# Side-chain replacements in a minibinder against 4-carboxymuconolactone decarboxylase

Target, a bacterial 4-carboxymuconolactone decarboxylase: MSNDKSDNVFFDLGLQVRKEVLGAAYVDNTLNQSSDFDREFQRWITSTAWGAIWGRTELSLRDRSLITITQLASLGNLEELALHLRATKNTGLSKSDVKEALMQVGVYSGVPAANAAFRIAKKVFEEMED

Starting design, a helical minibinder of 65 residues: SYEEYVEKLENEVLNLLREIRREAPEYFDEFMAEYADLKESEAFKKDPAKQFRRLIRKGRRLLRR

The predicted pose of the binder on its target:
């Protein structure tokens, strides 16, 4: 991957945004556990997903979080969904917001996907109450 | 520590980047380029805190116009 000046700025911005959304401890652990095998991919995700897209301000972090939750639920990416449900404490989504989003998933992506997403959300929110 | 202070200043520059993108988007490319050029400069290597403070002052001026 290129090391030009623009890529470095988007990495720095992306790292800040990623930590704001997912939490600094989680992000630090993820990056510390990377190896030669996946380090370039983790840097690329930080620059692109987090720097180039999440770092855009046309939508708030809250709105991007809501979109992301509905996409992950619809696709059945449940591990990543759980991560982004935990992120709602940082992005400003309430349990009620998530409930409404998952009901929308049921209408447009199917009841089985929504059921799985509701099960994960209940578990994650119970864990967060501790 | 000096490293913690520099990190706080860098975070403020990054916050200004996001704020300029939102509030004064016509200056975003310029400010981004200045940040990128600064990070590779010899002046930054010598005194990163000073250089970040200068950039922060510029960013705040851009937002006040």
């Amino acid at each position: 991957m290129s090391n030009d000046k623009s890529d470095n700025v988007f990495f720095d911005l992306g790292l800040q945004v990623r930590k704001e959304v997912l939490g600094a401890a989680y992000v630090d652990n993820t990056l510390n556990q990377s190896s030669d095998f996946d380090r370039e991919f983790q840097r690329w995700i930080t620059s692109t997903a987090w720097g180039a897209i999440w770092g855009r301000t046309e939508l708030s972090l809250r709105d991007r979080s809501l979109i992301t939750i509905t996409q992950l639920a619809s696709l059945g990416n449940l591990e990543e969904l759980a991560l982004h449900l935990r992120a709602t404490k940082n992005t400003g989504l309430s349990k009620s917001d998530v409930k409404e989003a998952l009901m929308q998933v049921g209408v447009y992506s199917g009841v089985p996907a929504a059921n799985a997403a509701f099960r994960i959300a209940k578990k994650v929110f119970e864990e967060m109450e501790d | 520590s000096y490293e913690e202070y520099v990190e706080k200043l860098e975070n403020e520059v990054l916050n200004l980047l996001r704020e300029i993108r939102r509030e004064a988007p016509e200056y975003f490319d310029e400010f981004m380029a200045e940040y990128a050029d600064l990070k590779e400069s010899e002046a930054f290597k010598k005194d990163p805190a000073k250089q970040f403070r200068r950039l922060i002052r510029k960013g705040r001026r851009l937002l006040r116009r």

The site combines the target's N-terminal stretch, from M1 through the helix carrying K5 to E20, with a helix end and loop around G51 to E58. Target V9, F10, L13 and V17 offer a hydrophobic surface, bordered by the charged K5 and D12 and the polar Q16. The binder faces the site with helices 1 and 2.

All structures and effects described here are computed, and none comes from an experiment. Each variant is built on the running best, which at first is the starting design.

## N11T/A36D

Binder N11 makes a backbone hydrogen bond with target Q16, and binder A36 rests against target K5. The binder bearing N11T/A36D is predicted to underperform the running best. It has no reliable modelled placement, so any attraction between the new aspartate and target K5 cannot be checked. Either replacement could be responsible, and both are dropped.

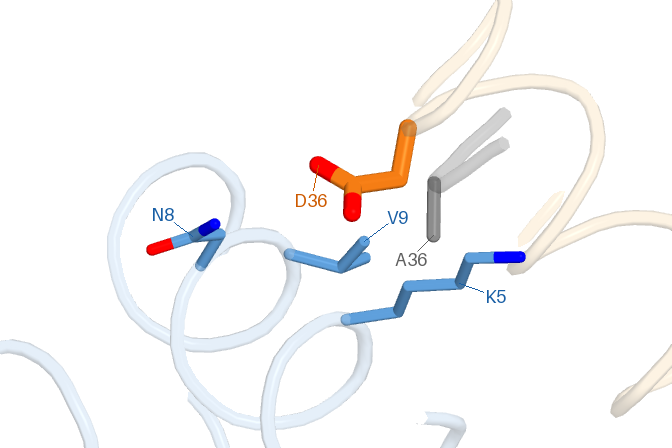
A36D beside target K5, N8 and V9, with the old side chain in gray, the new one in orange and target residues in blue. These views use one predicted model apiece and draw its polar contacts as dashes; the text goes by what most predictions agree on, which may be fewer bonds.

## K8S

Binder K8, on helix 1, has no lasting contact with the target. Relative to the running best, K8S leaves the predicted association about the same. Serine does not engage the target either, which probably explains the indifference. K8 stays.

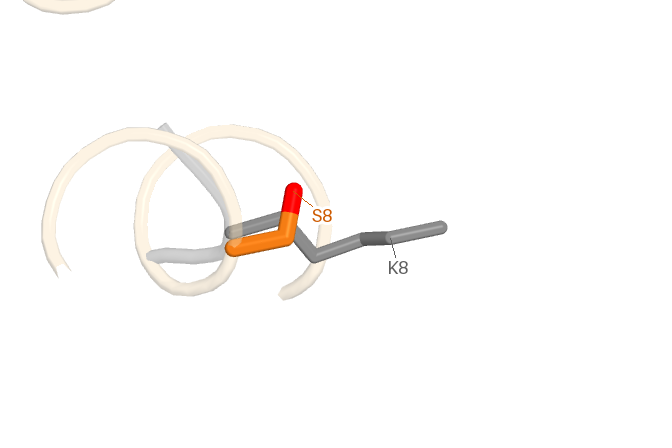
K8S on the binder, with no target residue near enough to draw.

## R21L/M32N

Binder R21 forms a salt bridge with target E58 and touches T57, close to the like-charged R56. Binder M32, on helix 2, covers target V9 and F10. The R21L/M32N pair severely compromises predicted affinity, and no dependable complex emerges. Losing a charge pair and putting an amide against hydrophobic residues are both plausible costs, but they cannot be separated. Neither replacement is kept.

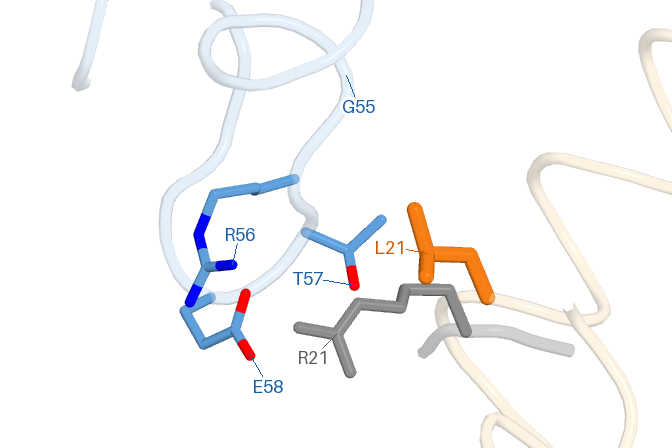
R21L with target G55, R56, T57 and E58.

## N15Q/K39Y

Binder N15 hydrogen-bonds to target Q16, while binder K39 pairs with the carboxylate of target D12. If N15Q/K39Y goes ahead, the running best is expected to remain the better binder. The variant's position on the target is uncertain. Glutamine may be too long for the existing hydrogen bond, or tyrosine may be a poor substitute for a positive charge. The starting design stands.

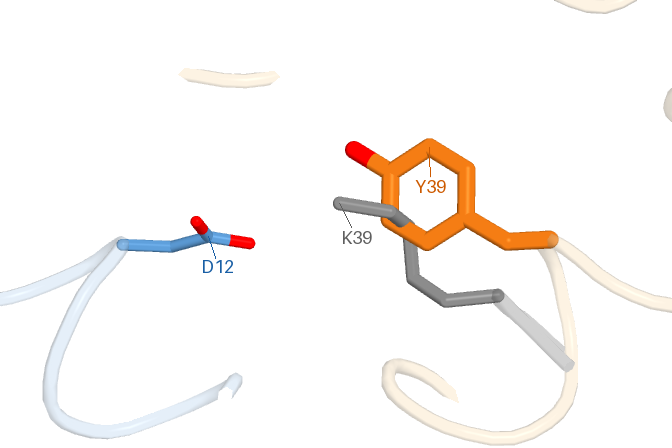
K39Y next to target D12.

## E10R

Binder E10, on helix 1, holds its negative charge near that of target D12. Introduce E10R and the prediction is no real shift in binding. Arginine does form a salt bridge with target D12, but exposed charge pairs often gain little over their interactions with water, which may apply here. E10 is retained.

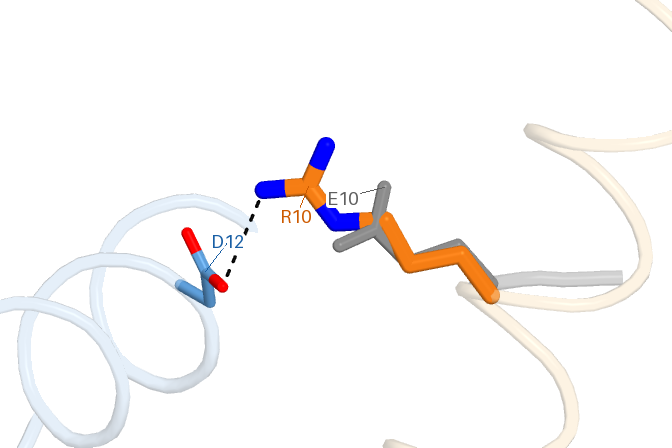
E10R next to target D12.

## M32A

Binder M32 lays its long, flexible side chain across target V9 and F10. The binder bearing M32A outperforms the running best in the calculation and takes its place.

Alanine touches target M1 and V9, and the contacts of helix 1 change too. Binder L14 and L17 now meet target L13, while binder R18 gives up its bonds to target Q16 and E20 for a hydrogen bond to the backbone of G55. The smaller side chain probably lets the binder settle more snugly on the hydrophobic surface.

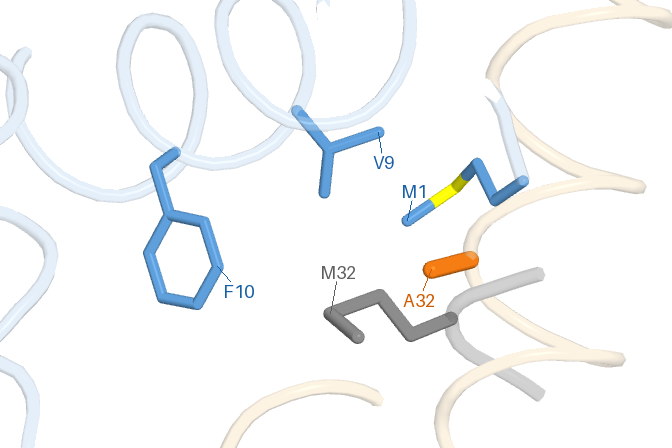
M32A among target M1, V9 and F10.

## F28I/A33D

On helix 2 of the running best, F28 leans on target F10 and A33 on target M1. Relative to that design, F28I/A33D greatly weakens the predicted association, leaving no well-defined bound arrangement. Isoleucine may fail to reproduce the aromatic contact, and aspartate adds charge between binder D29 and D37. The share of each is unknown, and both are discarded.

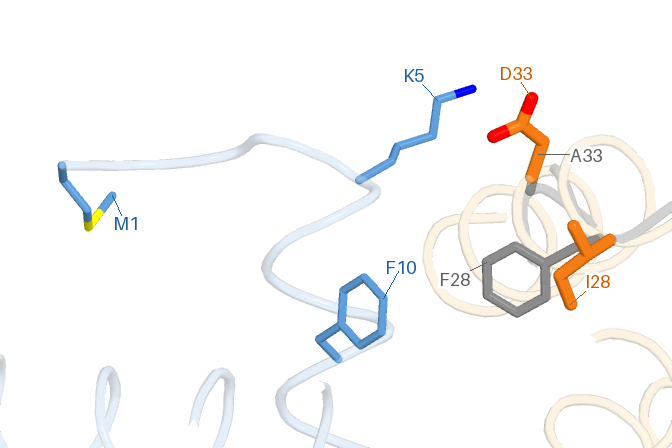
F28I/A33D with target M1, K5 and F10.

## R22A

Binder R22, late in helix 1, lies along target T57 and E58 and hydrogen-bonds to the T57 backbone. The R22A replacement spares predicted affinity. Alanine only grazes those residues, and binder R21 also loses contacts it has in the running best, with target F10 and the A52 backbone. The contacts do not explain why these losses cost so little. With no gain, R22 stays.

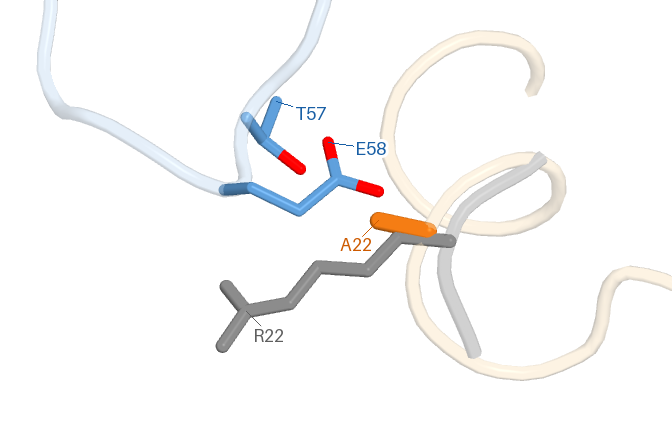
R22A facing target T57 and E58.

## A33S

Binder A33 sets its methyl group against target M1. If A33S goes ahead, the running best is expected to be outperformed. The serine hydroxyl hydrogen-bonds to target K5, which already pairs with binder D37. A small, neutral acceptor seems to suit this spot, giving the lysine another partner with little added bulk. The running best becomes M32A/A33S.

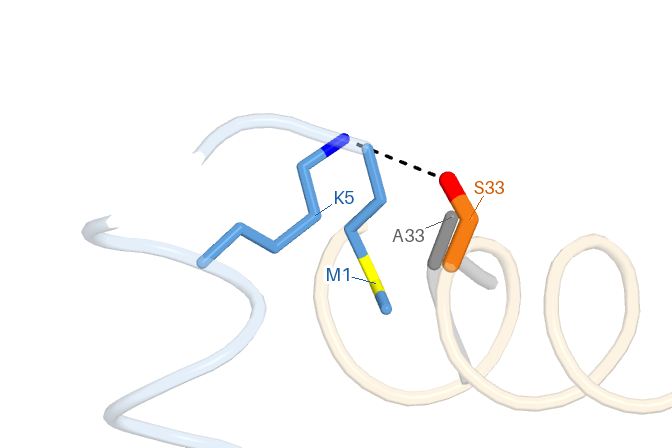
A33S beside target M1 and K5.

## R21Q

Binder R21 now rests on target F10 and A52 and hydrogen-bonds to the backbone of G51 and A52, still near the positive R56. Introduce R21Q and the result is a decline in predicted binding. Glutamine merely brushes target F10 and G55. Arginine's reach and its ability to donate to backbone carbonyls apparently outweigh any repulsion from target R56, and R21 is kept.

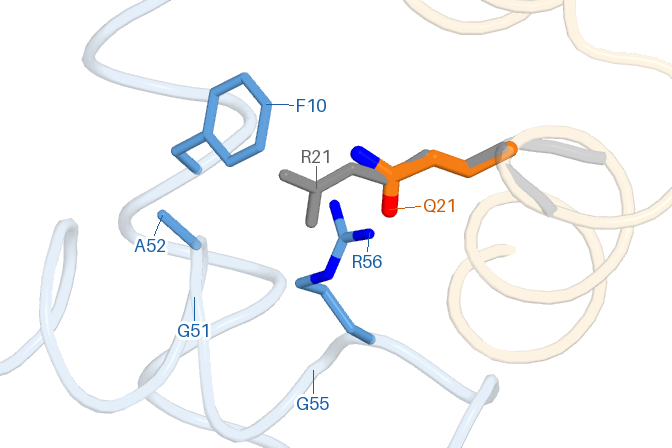
R21Q with target F10, G51, A52, G55 and R56.

## D37Q

Binder D37, on helix 2, forms a salt bridge with target K5. The binder bearing D37Q is predicted to fall far short of the running best. Glutamine still touches the lysine but offers no countercharge. The hydrogen bond from binder S33 to target K5 also disappears, as does the packing of binder R21 against target A52 and of binder A32 against target M1. The salt bridge may hold the lysine in position for its other partners. D37 stays.

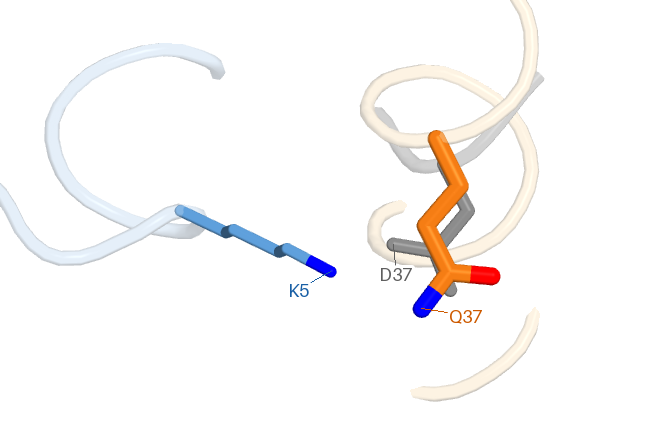
D37Q next to target K5.

## E23K/R64A

Neither binder E23, on helix 1, nor binder R64, on helix 4, keeps up a contact with the target. Relative to the running best, E23K/R64A strengthens the modelled association, and both replacements are carried forward.

The new residues also stay clear of the target. However, binder E19 gains a hydrogen bond to target T57, and binder R22 moves its own from the T57 backbone to the side chain. A changed charge pattern near the end of helix 1 might reorient these neighbours, but the effect is indirect and cannot be assigned to either replacement.

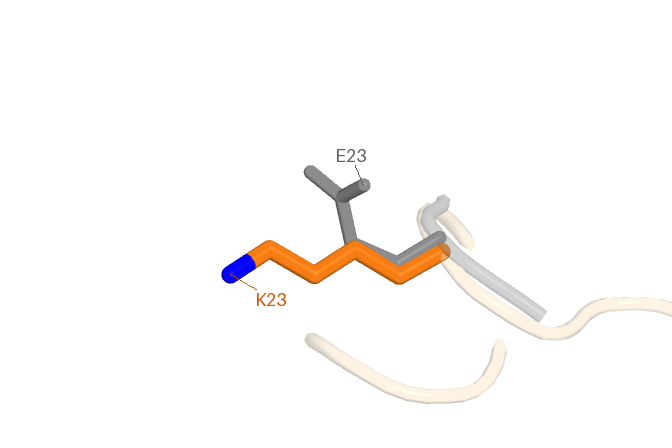
E23K on the binder, with no target residue within drawing range.

## K8A

Binder K8 still has no persistent partner on the target. The K8A replacement leaves computed affinity essentially unchanged. Alanine, like serine earlier, finds no partner, suggesting that this side chain contributes little to recognition. The running best remains E23K/M32A/A33S/R64A.

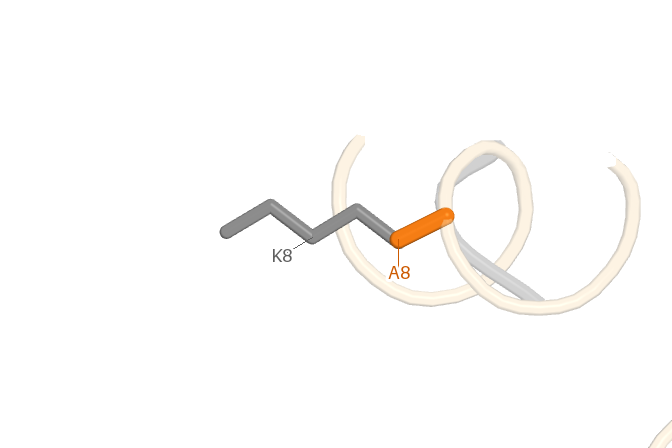
K8A on the binder, with no target residue close enough to show.

## R21D/F28L

Binder R21 bonds to the backbone of target G51 and A52, and both it and binder F28 press against target F10. If R21D/F28L goes ahead, the running best is expected to be the better binder by far. No trustworthy placement is found. Aspartate is short and cannot donate hydrogen bonds to carbonyls, while leucine removes an aromatic ring. Either may contribute, and neither is adopted.

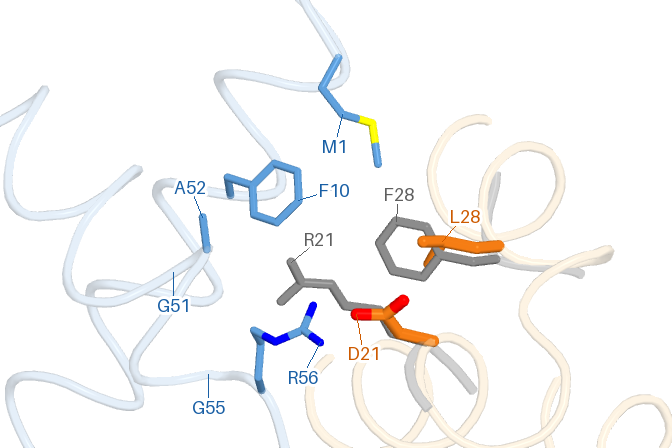
R21D/F28L with target M1, F10, G51, A52, G55 and R56.

## R21A/Y35L

Binder R21 spans target F10, G51 and A52, while binder Y35, on helix 2, lies against target D12 and hydrogen-bonds to it. Introduce R21A/Y35L and predicted binding declines steeply, with the bound geometry unresolved. Neither new side chain can make hydrogen bonds, so the binder plausibly loses its hold on both parts of the site. The pair is set aside.

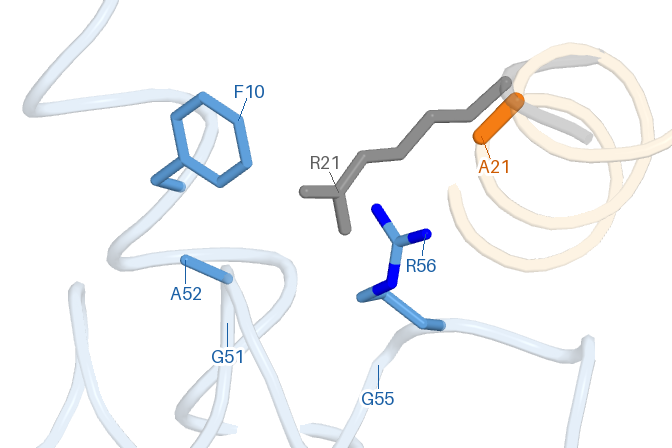
R21A with target F10, G51, A52, G55 and R56.

## D29F/A32Y

Binder D29 makes only glancing contact with target M1, and binder A32 fits against target M1 and V9. The binder bearing D29F/A32Y is predicted to underperform the running best by a wide margin.

Phenylalanine skims target S6 and V9. Tyrosine contacts target K5, N8, V9 and D12 and hydrogen-bonds to D12, while binder F28 picks up target V9 and L13. Meanwhile, target D12 loses its hydrogen bond from binder Y35 and its packing with binder L14. The added bulk may push the binder out of register, consistent with the benefit of M32A, although A32Y is not tested alone. Both replacements are dropped.

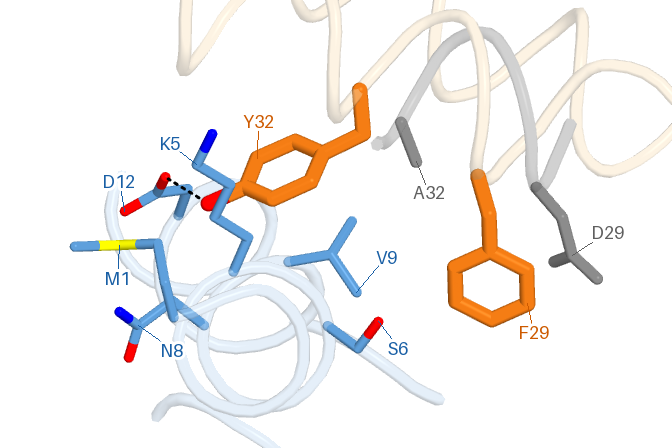
D29F/A32Y among target M1, K5, S6, N8, V9 and D12.

## Y35K

Binder Y35 supplies both packing and a hydrogen bond to target D12. Relative to the running best, Y35K sharply weakens the predicted association, and the complex cannot be placed with confidence. Lysine could in principle pair with aspartate, so opposite charge appears to be no substitute for a rigid ring carrying a well-placed hydroxyl. Y35 stays.

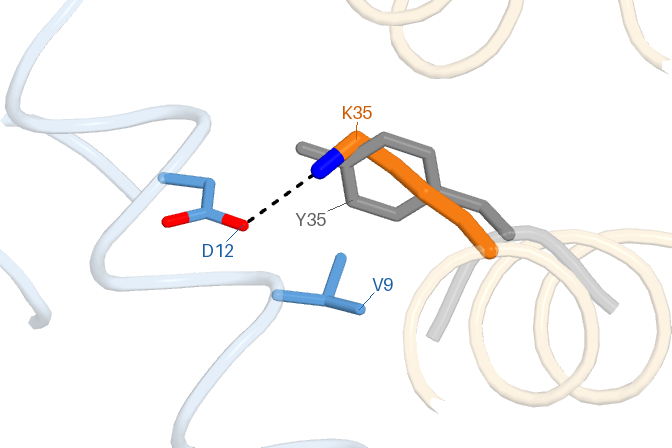
Y35K beside target V9 and D12.

## D37L

Binder D37 remains paired with the positive charge of target K5. The D37L replacement heavily compromises predicted affinity. Leucine lies against the lysine and binder Y35 gains contact with target V9, but binder S33 again loses its hydrogen bond to target K5. Since polar glutamine and hydrophobic leucine both fare poorly, the missing carboxylate is the likeliest cause. D37 is retained.

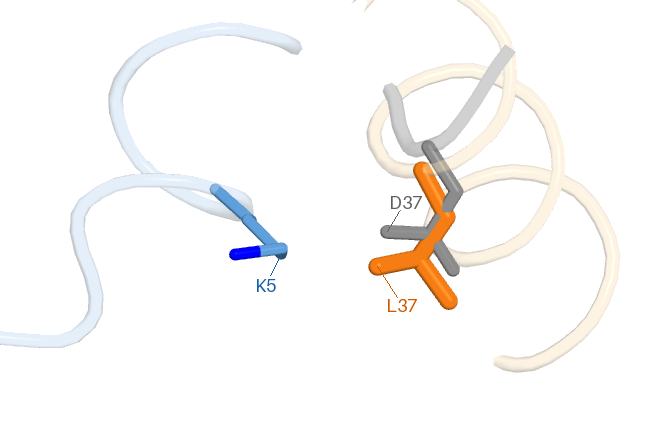
D37L next to target K5.

## The final design: E23K/M32A/A33S/R64A

The best design overall, predicted to bind far better than the start and with a confidently modelled interface, is: SYEEYVEKLENEVLNLLREIRRKAPEYFDEFASEYADLKESEAFKKDPAKQFRRLIRKGRRLLAR

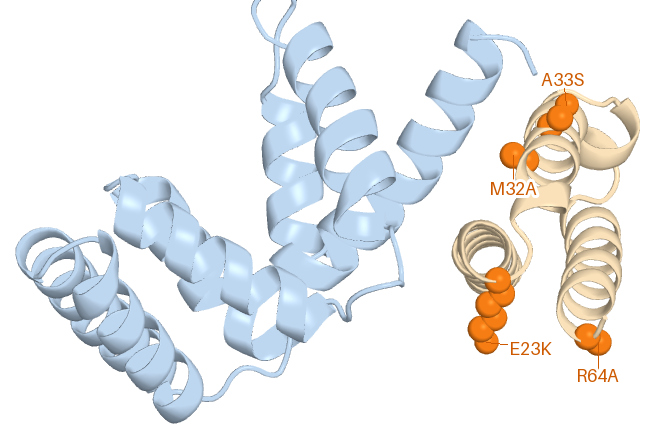
The whole final complex, with the target in pale blue, the binder in pale orange and the side chains that differ from the start as orange spheres.

## What this target wants from a binder

On binder helix 2, the predictions favor specific partners for the target's charged residues. Target K5 is best served by aspartate at binder position 37 and serine at 33, and target D12 by tyrosine at 35. Single replacements support each of these choices, as well as a small alanine at 32, facing target M1 and V9. Binder K39, paired with target D12, and binder F28, against target F10, also look worth keeping, though they are changed only alongside other residues.

On helix 1, the predictions favor arginine at 21, long enough to lie on target F10 and bond to the backbone of G51 and A52. In the final model, binder L14 and L17 cover target L13, binder R18 reaches the backbone of target G55, and binder N11 and N15 engage target Q16, but none is tested alone. The replacements tried at binder positions 8, 10 and 22 make little difference, while E23K/R64A is favored as a pair despite lying outside the interface.

The changes to avoid, by these predictions, are neutralizing binder D37, shortening R21, giving up the tyrosine at 35, and loading positions 29 and 32 together with aromatic bulk. New contacts appear to help little when they displace the polar interactions already in place.